Fitting a minibinder to a Streptomyces Ig-like domain

A proline sits between a cysteine and a leucine in a surface loop of our target, an Ig-like domain-containing protein from Streptomyces. Beside that loop run strands rich in alanine, glycine and threonine, and a 75-residue minibinder lays its own sheet across them. Every structure and binding verdict here is computed, not measured.

The target sequence: MFTRRLRTARTTLAAAAVLTAAALAPVAHATTPGEGSTTLLACAGTVESTYSPGLTYAPKPTAIRSRALVGCPLSLGSKVTSATFGGSSSGTLSCLTGPASGTLTFDWNDGGTSTAFITSAASLRPNGNIVTASTGTIKSGKFKGATVVTEVTLLASSLSACLTPQGLTSASGPTTVTIVGLATGHGHGHGHGHGHGHGHGHGHGDKPKHED

The starting binder: MKIEVEQKEKDLTEEEFEKEAREYFERLKKKYPNDISPLKEKNALIIQYKEEDTDRAAVFQRQGGKTKIYDYIFR

Computed backbone of the complex, before any changes:
Amino acid sequence: MFTRRLRTARTTLAAAAVLTAAALAPVAHATTPGEGSTTLLACAGTVESTYSPGLTYAPKPTAIRSRALVGCPLSLGSKVTSATFGGSSSGTLSCLTGPASGTLTFDWNDGGTSTAFITSAASLRPNGNIVTASTGTIKSGKFKGATVVTEVTLLASSLSACLTPQGLTSASGPTTVTIVGLATGHGHGHGHGHGHGHGHGHGHGDKPKHED
Amino acid sequence: MKIEVEQKEKDLTEEEFEKEAREYFERLKKKYPNDISPLKEKNALIIQYKEEDTDRAAVFQRQGGKTKIYDYIFR
Repeated sequence: MFTRRLRTARTTLAAAAVLTAAALAPVAHATTPGEGSTTLLACAGTVESTYSPGLTYAPKPTAIRSRALVGCPLSLGSKVTSATFGGSSSGTLSCLTGPASGTLTFDWNDGGTSTAFITSAASLRPNGNIVTASTGTIKSGKFKGATVVTEVTLLASSLSACLTPQGLTSASGPTTVTIVGLATGHGHGHGHGHGHGHGHGHGHGDKPKHED
Repeated sequence: MKIEVEQKEKDLTEEEFEKEAREYFERLKKKYPNDISPLKEKNALIIQYKEEDTDRAAVFQRQGGKTKIYDYIFR
């Protein structure tokens, strides 16, 4: 049993891989392009998902339940350092495709919670992994009004189950969460007419580095 | 901001999983004793740490007899 929050550093090696598939034109998701947008929280960890019925390469109506554990080394203005989260989503899904929608509930390590409605889409990456990106707005609780983006990766090694009669009924993989805030109350452009960017930020998260 | 990840899998017994994750954590703790936080659940260990001003996380997760290992860089 491993327990504890200890800090140490070790590069195990495993070099870096880039998460981004990149290339996409950001499809006009910007309801308010760019101004006042800031990353409030960034987390990474692991997720376990179950699929009912199991996923195959034939798309069919499917329910997803998930549970994740993440650490959050980057936070601005909050004391959050970790979370669990989980949710229920559904869509017409296969191992390769999967527009889905549903809800996520976050339990933050400071005792707060958040709930978001999300929509998601999957994409196949060159290494054979399937990454599902989910986007939504926090509807209640901590970070209310902020945009949440999660990614969940189905590892290529899990895909052999897609060819079985039962299909892929459960999987685990890497997951990330990013929360992006517009919670400063900027939302205007009407008032000032001048780029307006003032204000009070939320806190300023960058601090002197701690050098060992 | 981008979060990069590398992943690999190993076939480890439960005992080997615990040993490998513990040894990795101890190596990190020796190198960065002031910037490391572990988070443990039944089948998962996440180690947050900072390496030369870069935030990182290492994950060990066990599922179905497989051990999955993720290495994250927050850039």

Each round makes one or more replacements in the running best, which at first is the starting binder.

We begin with E41L, in the binder's second strand. With the running best as the baseline, it sharply lowers predicted affinity. E41 forms a salt bridge with the target's R67 and rests against L69, while the leucine variant has no reliable pose. Leucine cannot pair with arginine, so the missing charge is a likely cause.

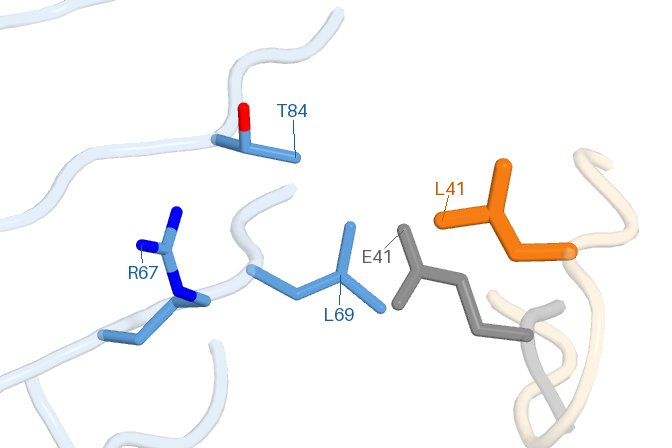
E41L near the target's R67, L69 and T84, with the old side chain gray, the new one orange and target residues blue. These views use one predicted model apiece and draw its polar contacts as dashes; only those that persist from model to model count as bonds in the text.

Next is Q7E, in the first strand. The variant's predicted affinity, set against the running best, comes out behind. Q7 lies against the target's L155, whereas the glutamate only grazes A23, L24, A25 and N129 in a shifted pose. A charge may be unwelcome in these largely nonpolar surroundings.

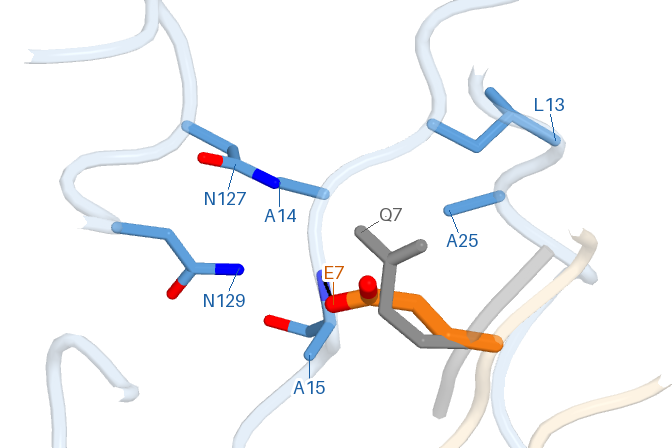
Q7E, with the old binder laid onto the new pose, near the target's L13, A25 and N129.

E51L, in the third strand, is predicted to be strongly unfavorable for binding. The pose moves, but neither side chain holds a steady contact with the target, so the contacts do not explain the loss.

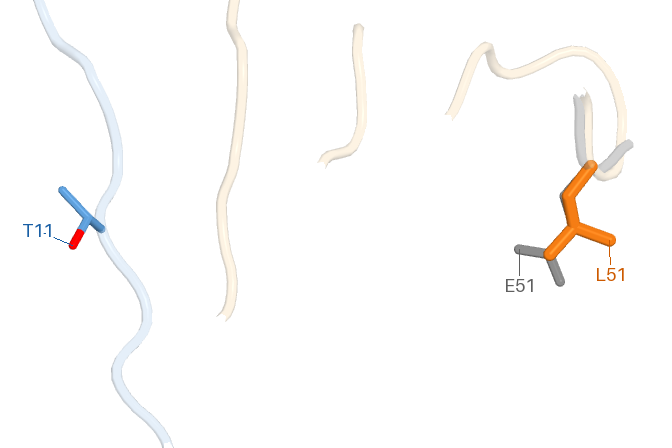
E51L and the target's T11.

Q63F, in the fourth strand, raises predicted affinity above the baseline. The glutamine hydrogen-bonds to the target's S172. The phenylalanine gives that up and spreads over E48, S170, A171 and S172, while the pose adjusts and the binder's Q61 picks up a hydrogen bond to S172. A broad ring seems to suit this patch of mostly small side chains. F63 joins the running best.

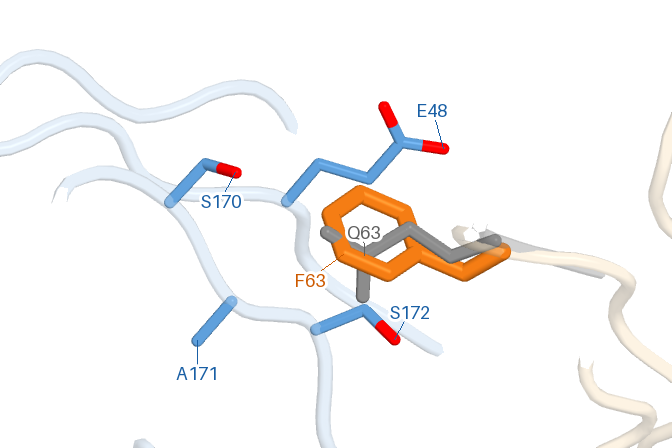
Q63F with the target's E48, S170, A171 and S172.

For F74K, in the fifth strand, predicted affinity comes out far behind. F74 nestles among the target's A42, C43, A44, P73 and L74, and with lysine no dependable pose emerges. This hydrophobic patch probably needs a nonpolar partner and has little to offer a charged amine.

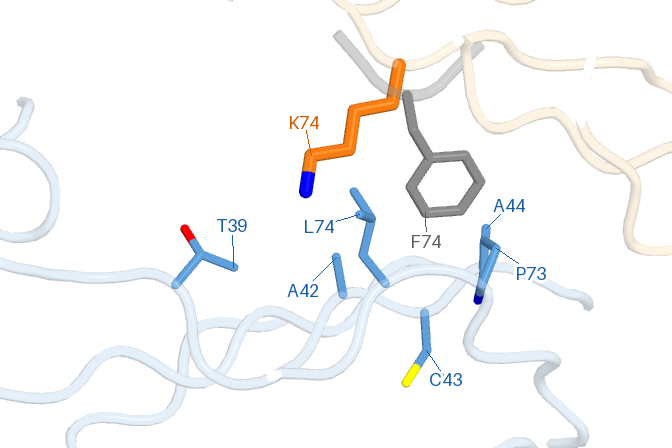
F74K, laid onto the earlier design's pose, with the target's A42, C43, A44, P73 and L74.

D55I in the fourth strand and Y72L in the fifth are together highly unfavorable for predicted binding. Position 55 touches the target's P73 either way. Y72 covers A44, G45, P174 and T176 and hydrogen-bonds to the backbone of G45 and T175, but leucine reaches only A44, and the pose shifts. Losing the ring's coverage is a plausible cause, though the two replacements cannot be separated.

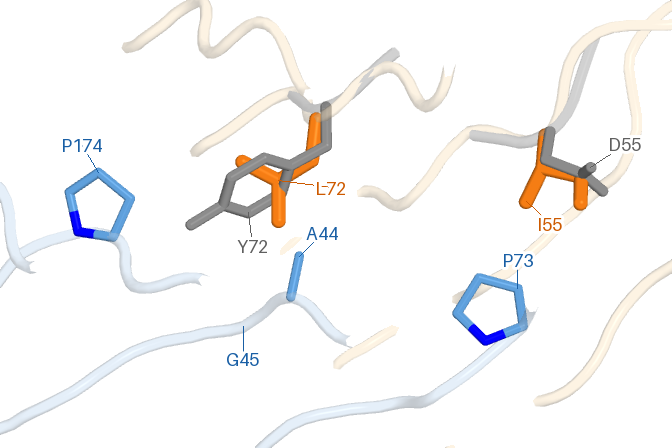
Y72L and D55I, with the old binder laid onto the new pose, near the target's A44, G45, P73 and P174.

Q61F, in the fourth strand, drops predicted affinity far below the baseline. Q61 hydrogen-bonds to the target's T46, E48 and S172. Phenylalanine contacts T46, L155, S172 and G173 without any such bonding, and as the binder moves, its E9 loses a hydrogen bond to the target's S157. The ring may be too bulky and too nonpolar for this spot.

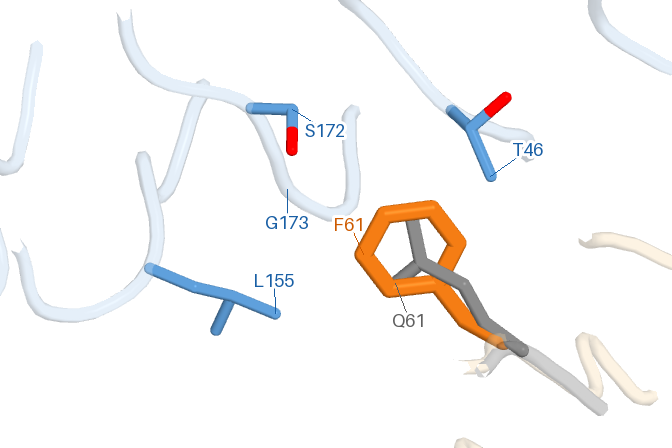
Q61F, with the old binder laid onto the new pose, near the target's T46, L155, S172 and G173.

With V59H in the fourth strand and K68G in the fifth, predicted affinity comes out well behind the running best. V59 sits on the target's G45 and T46, and histidine slides toward A44. K68 lies against L155 and hydrogen-bonds to S172, while glycine keeps no steady contact. The pose shifts too. Crowding at 59 or an empty space at 68 could be responsible, and glycine also tends to weaken strands.

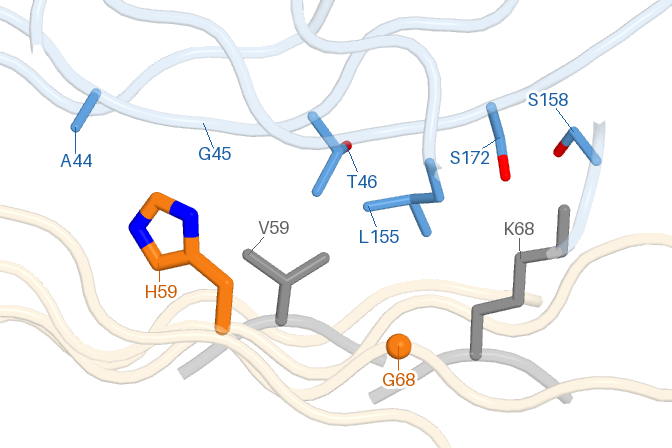
V59H and K68G with the target's A44, G45, T46, L155 and S172.

L39V in the second strand, paired with Q48F in the third, is predicted to be very unfavorable for binding. Valine keeps the leucine's contacts with the target's L69 and S82. Phenylalanine lies on G71 and P73 but lacks the glutamine's hydrogen bonds to the backbone of C72 and T81. A rigid nonpolar ring may fit poorly beside that backbone, though the shorter side chain at 39 could also matter.

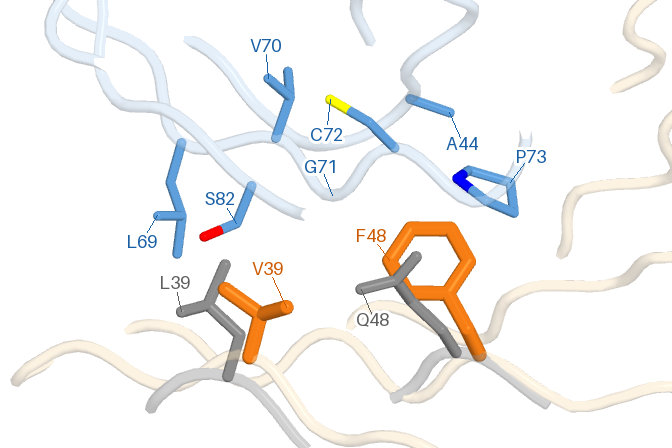
Q48F and L39V with the target's L69, G71, C72, P73 and S82.

Y70M, in the fifth strand, lowers predicted affinity relative to the running best. Both side chains touch the target's T46, G173 and P174, but the variant loses the hydrogen bonds from binder E9 to target S157 and from binder Q61 to target E48. A flat ring may steady this region better than flexible methionine does.

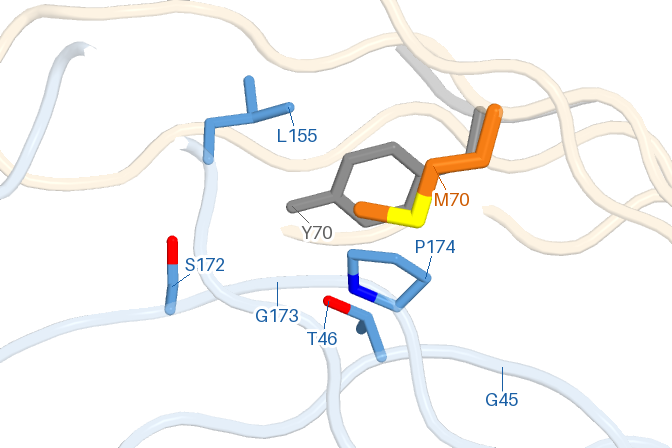
Y70M with the target's T46, G173 and P174.

The variant carrying A57V in the fourth strand and K68Y in the fifth comes out ahead in predicted affinity. Valine reaches the target's P73, where alanine had no steady contact. Tyrosine keeps the lysine's contact with L155 but drops its hydrogen bonds to S172. The pose shifts, and the binder's Q7 leaves L155 and hydrogen-bonds to N129. Better coverage of nonpolar surface could explain the gain, though neither replacement can claim it alone. Both enter the running best.

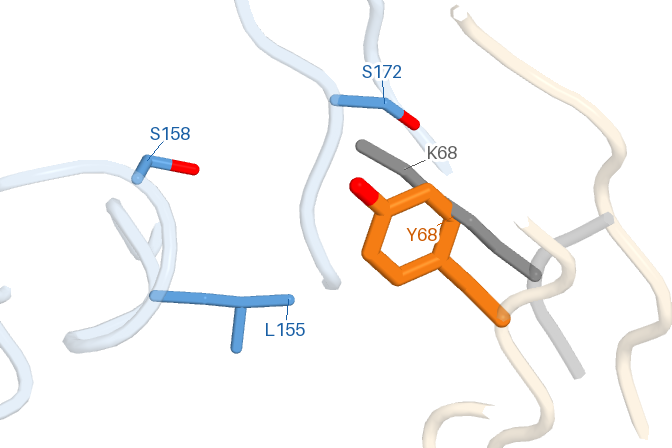
K68Y with the target's L155, S158 and S172.

M1W at the binder's tip and E6L in the first strand are jointly unfavorable for predicted binding. Tryptophan adds the target's T39 to the methionine's contacts with A42 and L74. E6 only brushes T8, A9 and R10, and leucine holds no steady contact. The pose moves and the binder's Y72 loses touch with T176, but the contacts single out neither replacement.

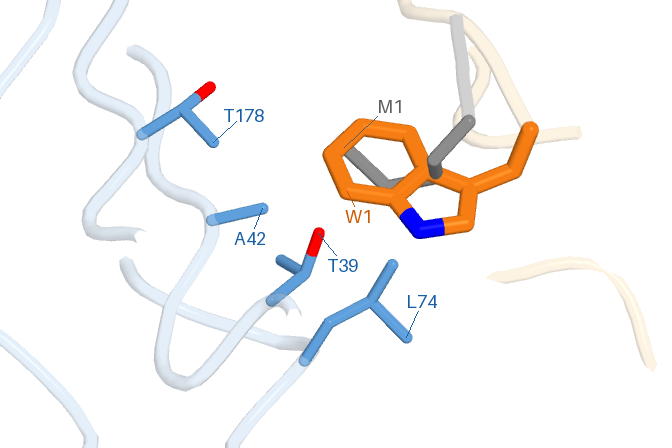
M1W with the target's T39, A42, L74 and T178.

Q48R with Q61E keeps predicted affinity near the baseline. Arginine lies along the target's C72, P73 and T81 without the glutamine's backbone hydrogen bonds, suggesting that those are dispensable. Glutamate keeps the bond to T46 and adds one to S172, but brings its charge close to the target's E48. Gains and losses may cancel, and the running best stands.

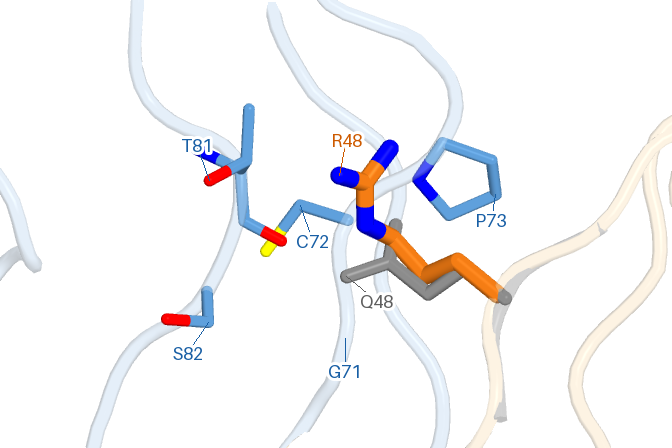
Q48R with the target's G71, C72, P73, T81 and S82.

For Q61S, predicted affinity comes out about even. Serine keeps the hydrogen bond to the target's T46 and loses the one to E48, while the binder's Q7 and E9 gain contact with L155. Glutamine, glutamate and serine all bond to T46 and phenylalanine cannot, which points to T46 as the partner that matters. The running best keeps Q61.

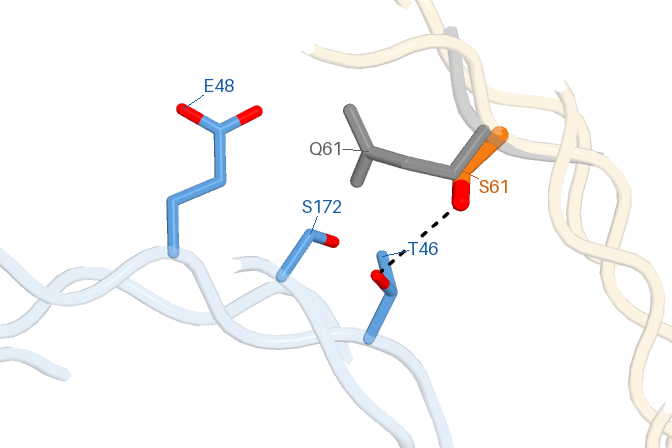
Q61S with the target's T46, E48 and S172.

Y72F is roughly neutral for predicted binding. Phenylalanine covers the target's A44, G45, P174 and T176 as tyrosine does, without the backbone hydrogen bonds. The ring therefore seems to matter more than the hydroxyl, consistent with the poor showing of the pair containing Y72L. Y72 stays.

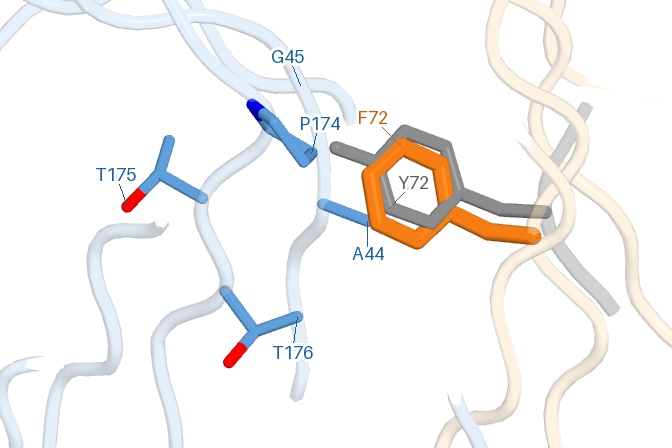
Y72F with the target's A44, G45, P174, T175 and T176.

V5L, in the first strand, leaves predicted affinity around the baseline. V5 touches the target's T11 and pairs with it backbone to backbone, while leucine contacts P174 instead. One contact apparently makes up for the other, and the replacement is not kept.

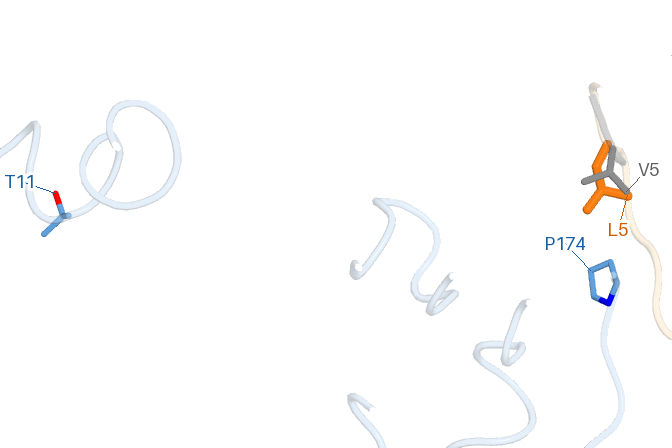
V5L with the target's T11 and P174.

The E4H variant, also changed in the first strand, comes out about level in predicted affinity. E4 forms a salt bridge with the target's R10, whereas histidine has no steady partner and the pose shifts. This bridge seems to contribute little, in contrast to the one at E41. The running best keeps E4.

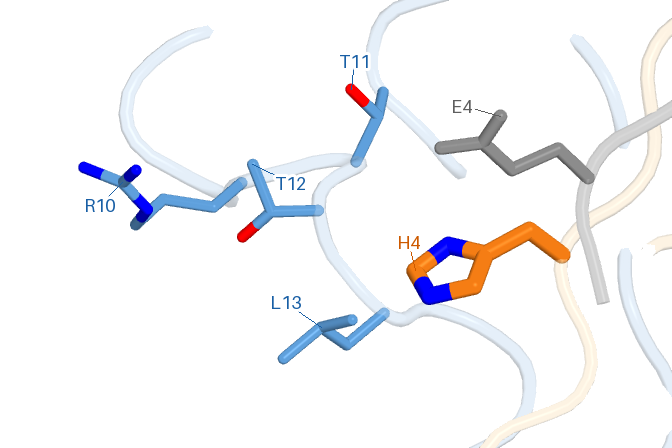
E4H with the target's R10, T11, T12 and L13.

The best design overall carries A57V, Q63F and K68Y. It has a confidently modelled interface and is predicted to bind far better than the starting binder.

Its sequence: MKIEVEQKEKDLTEEEFEKEAREYFERLKKKYPNDISPLKEKNALIIQYKEEDTDRVAVFQRFGGKTYIYDYIFR

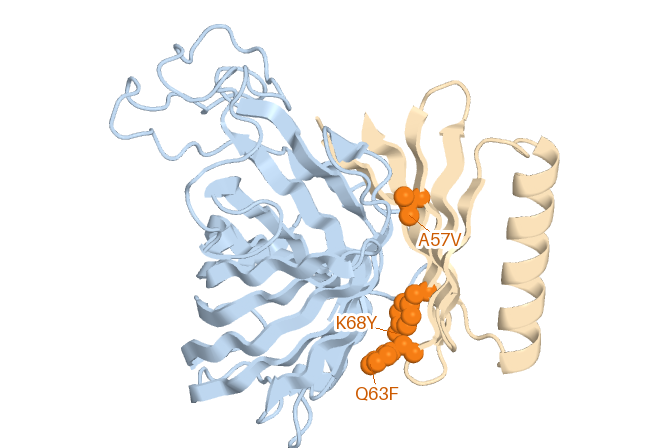
The final complex, with the target pale blue, the binder pale orange and the side chains that differ from the start as orange spheres.

For this target, the predictions favor a binder sheet lined with aromatic rings: F74 in the hydrophobic patch by the target's P73, tyrosine or phenylalanine at 72 over A44 and G45, Y70 against G173 and P174, and F63 across S170 to S172. They also favor V57 on the target's P73 and Y68 on L155, taken as a pair. Among the binder's polar positions, they favor glutamate at 41 facing the target's R67, and a side chain at 61 that can hydrogen-bond to T46. Positions 4 and 5 appear more forgiving.

The predictions argue against lysine at 74, glutamate at 7, a bulky nonpolar ring at 61, methionine at 70, and leucine in place of E41 or even E51, which has no steady target contact. D55I with Y72L, V59H with K68G, L39V with Q48F, and M1W with E6L are also disfavored, though only as combinations.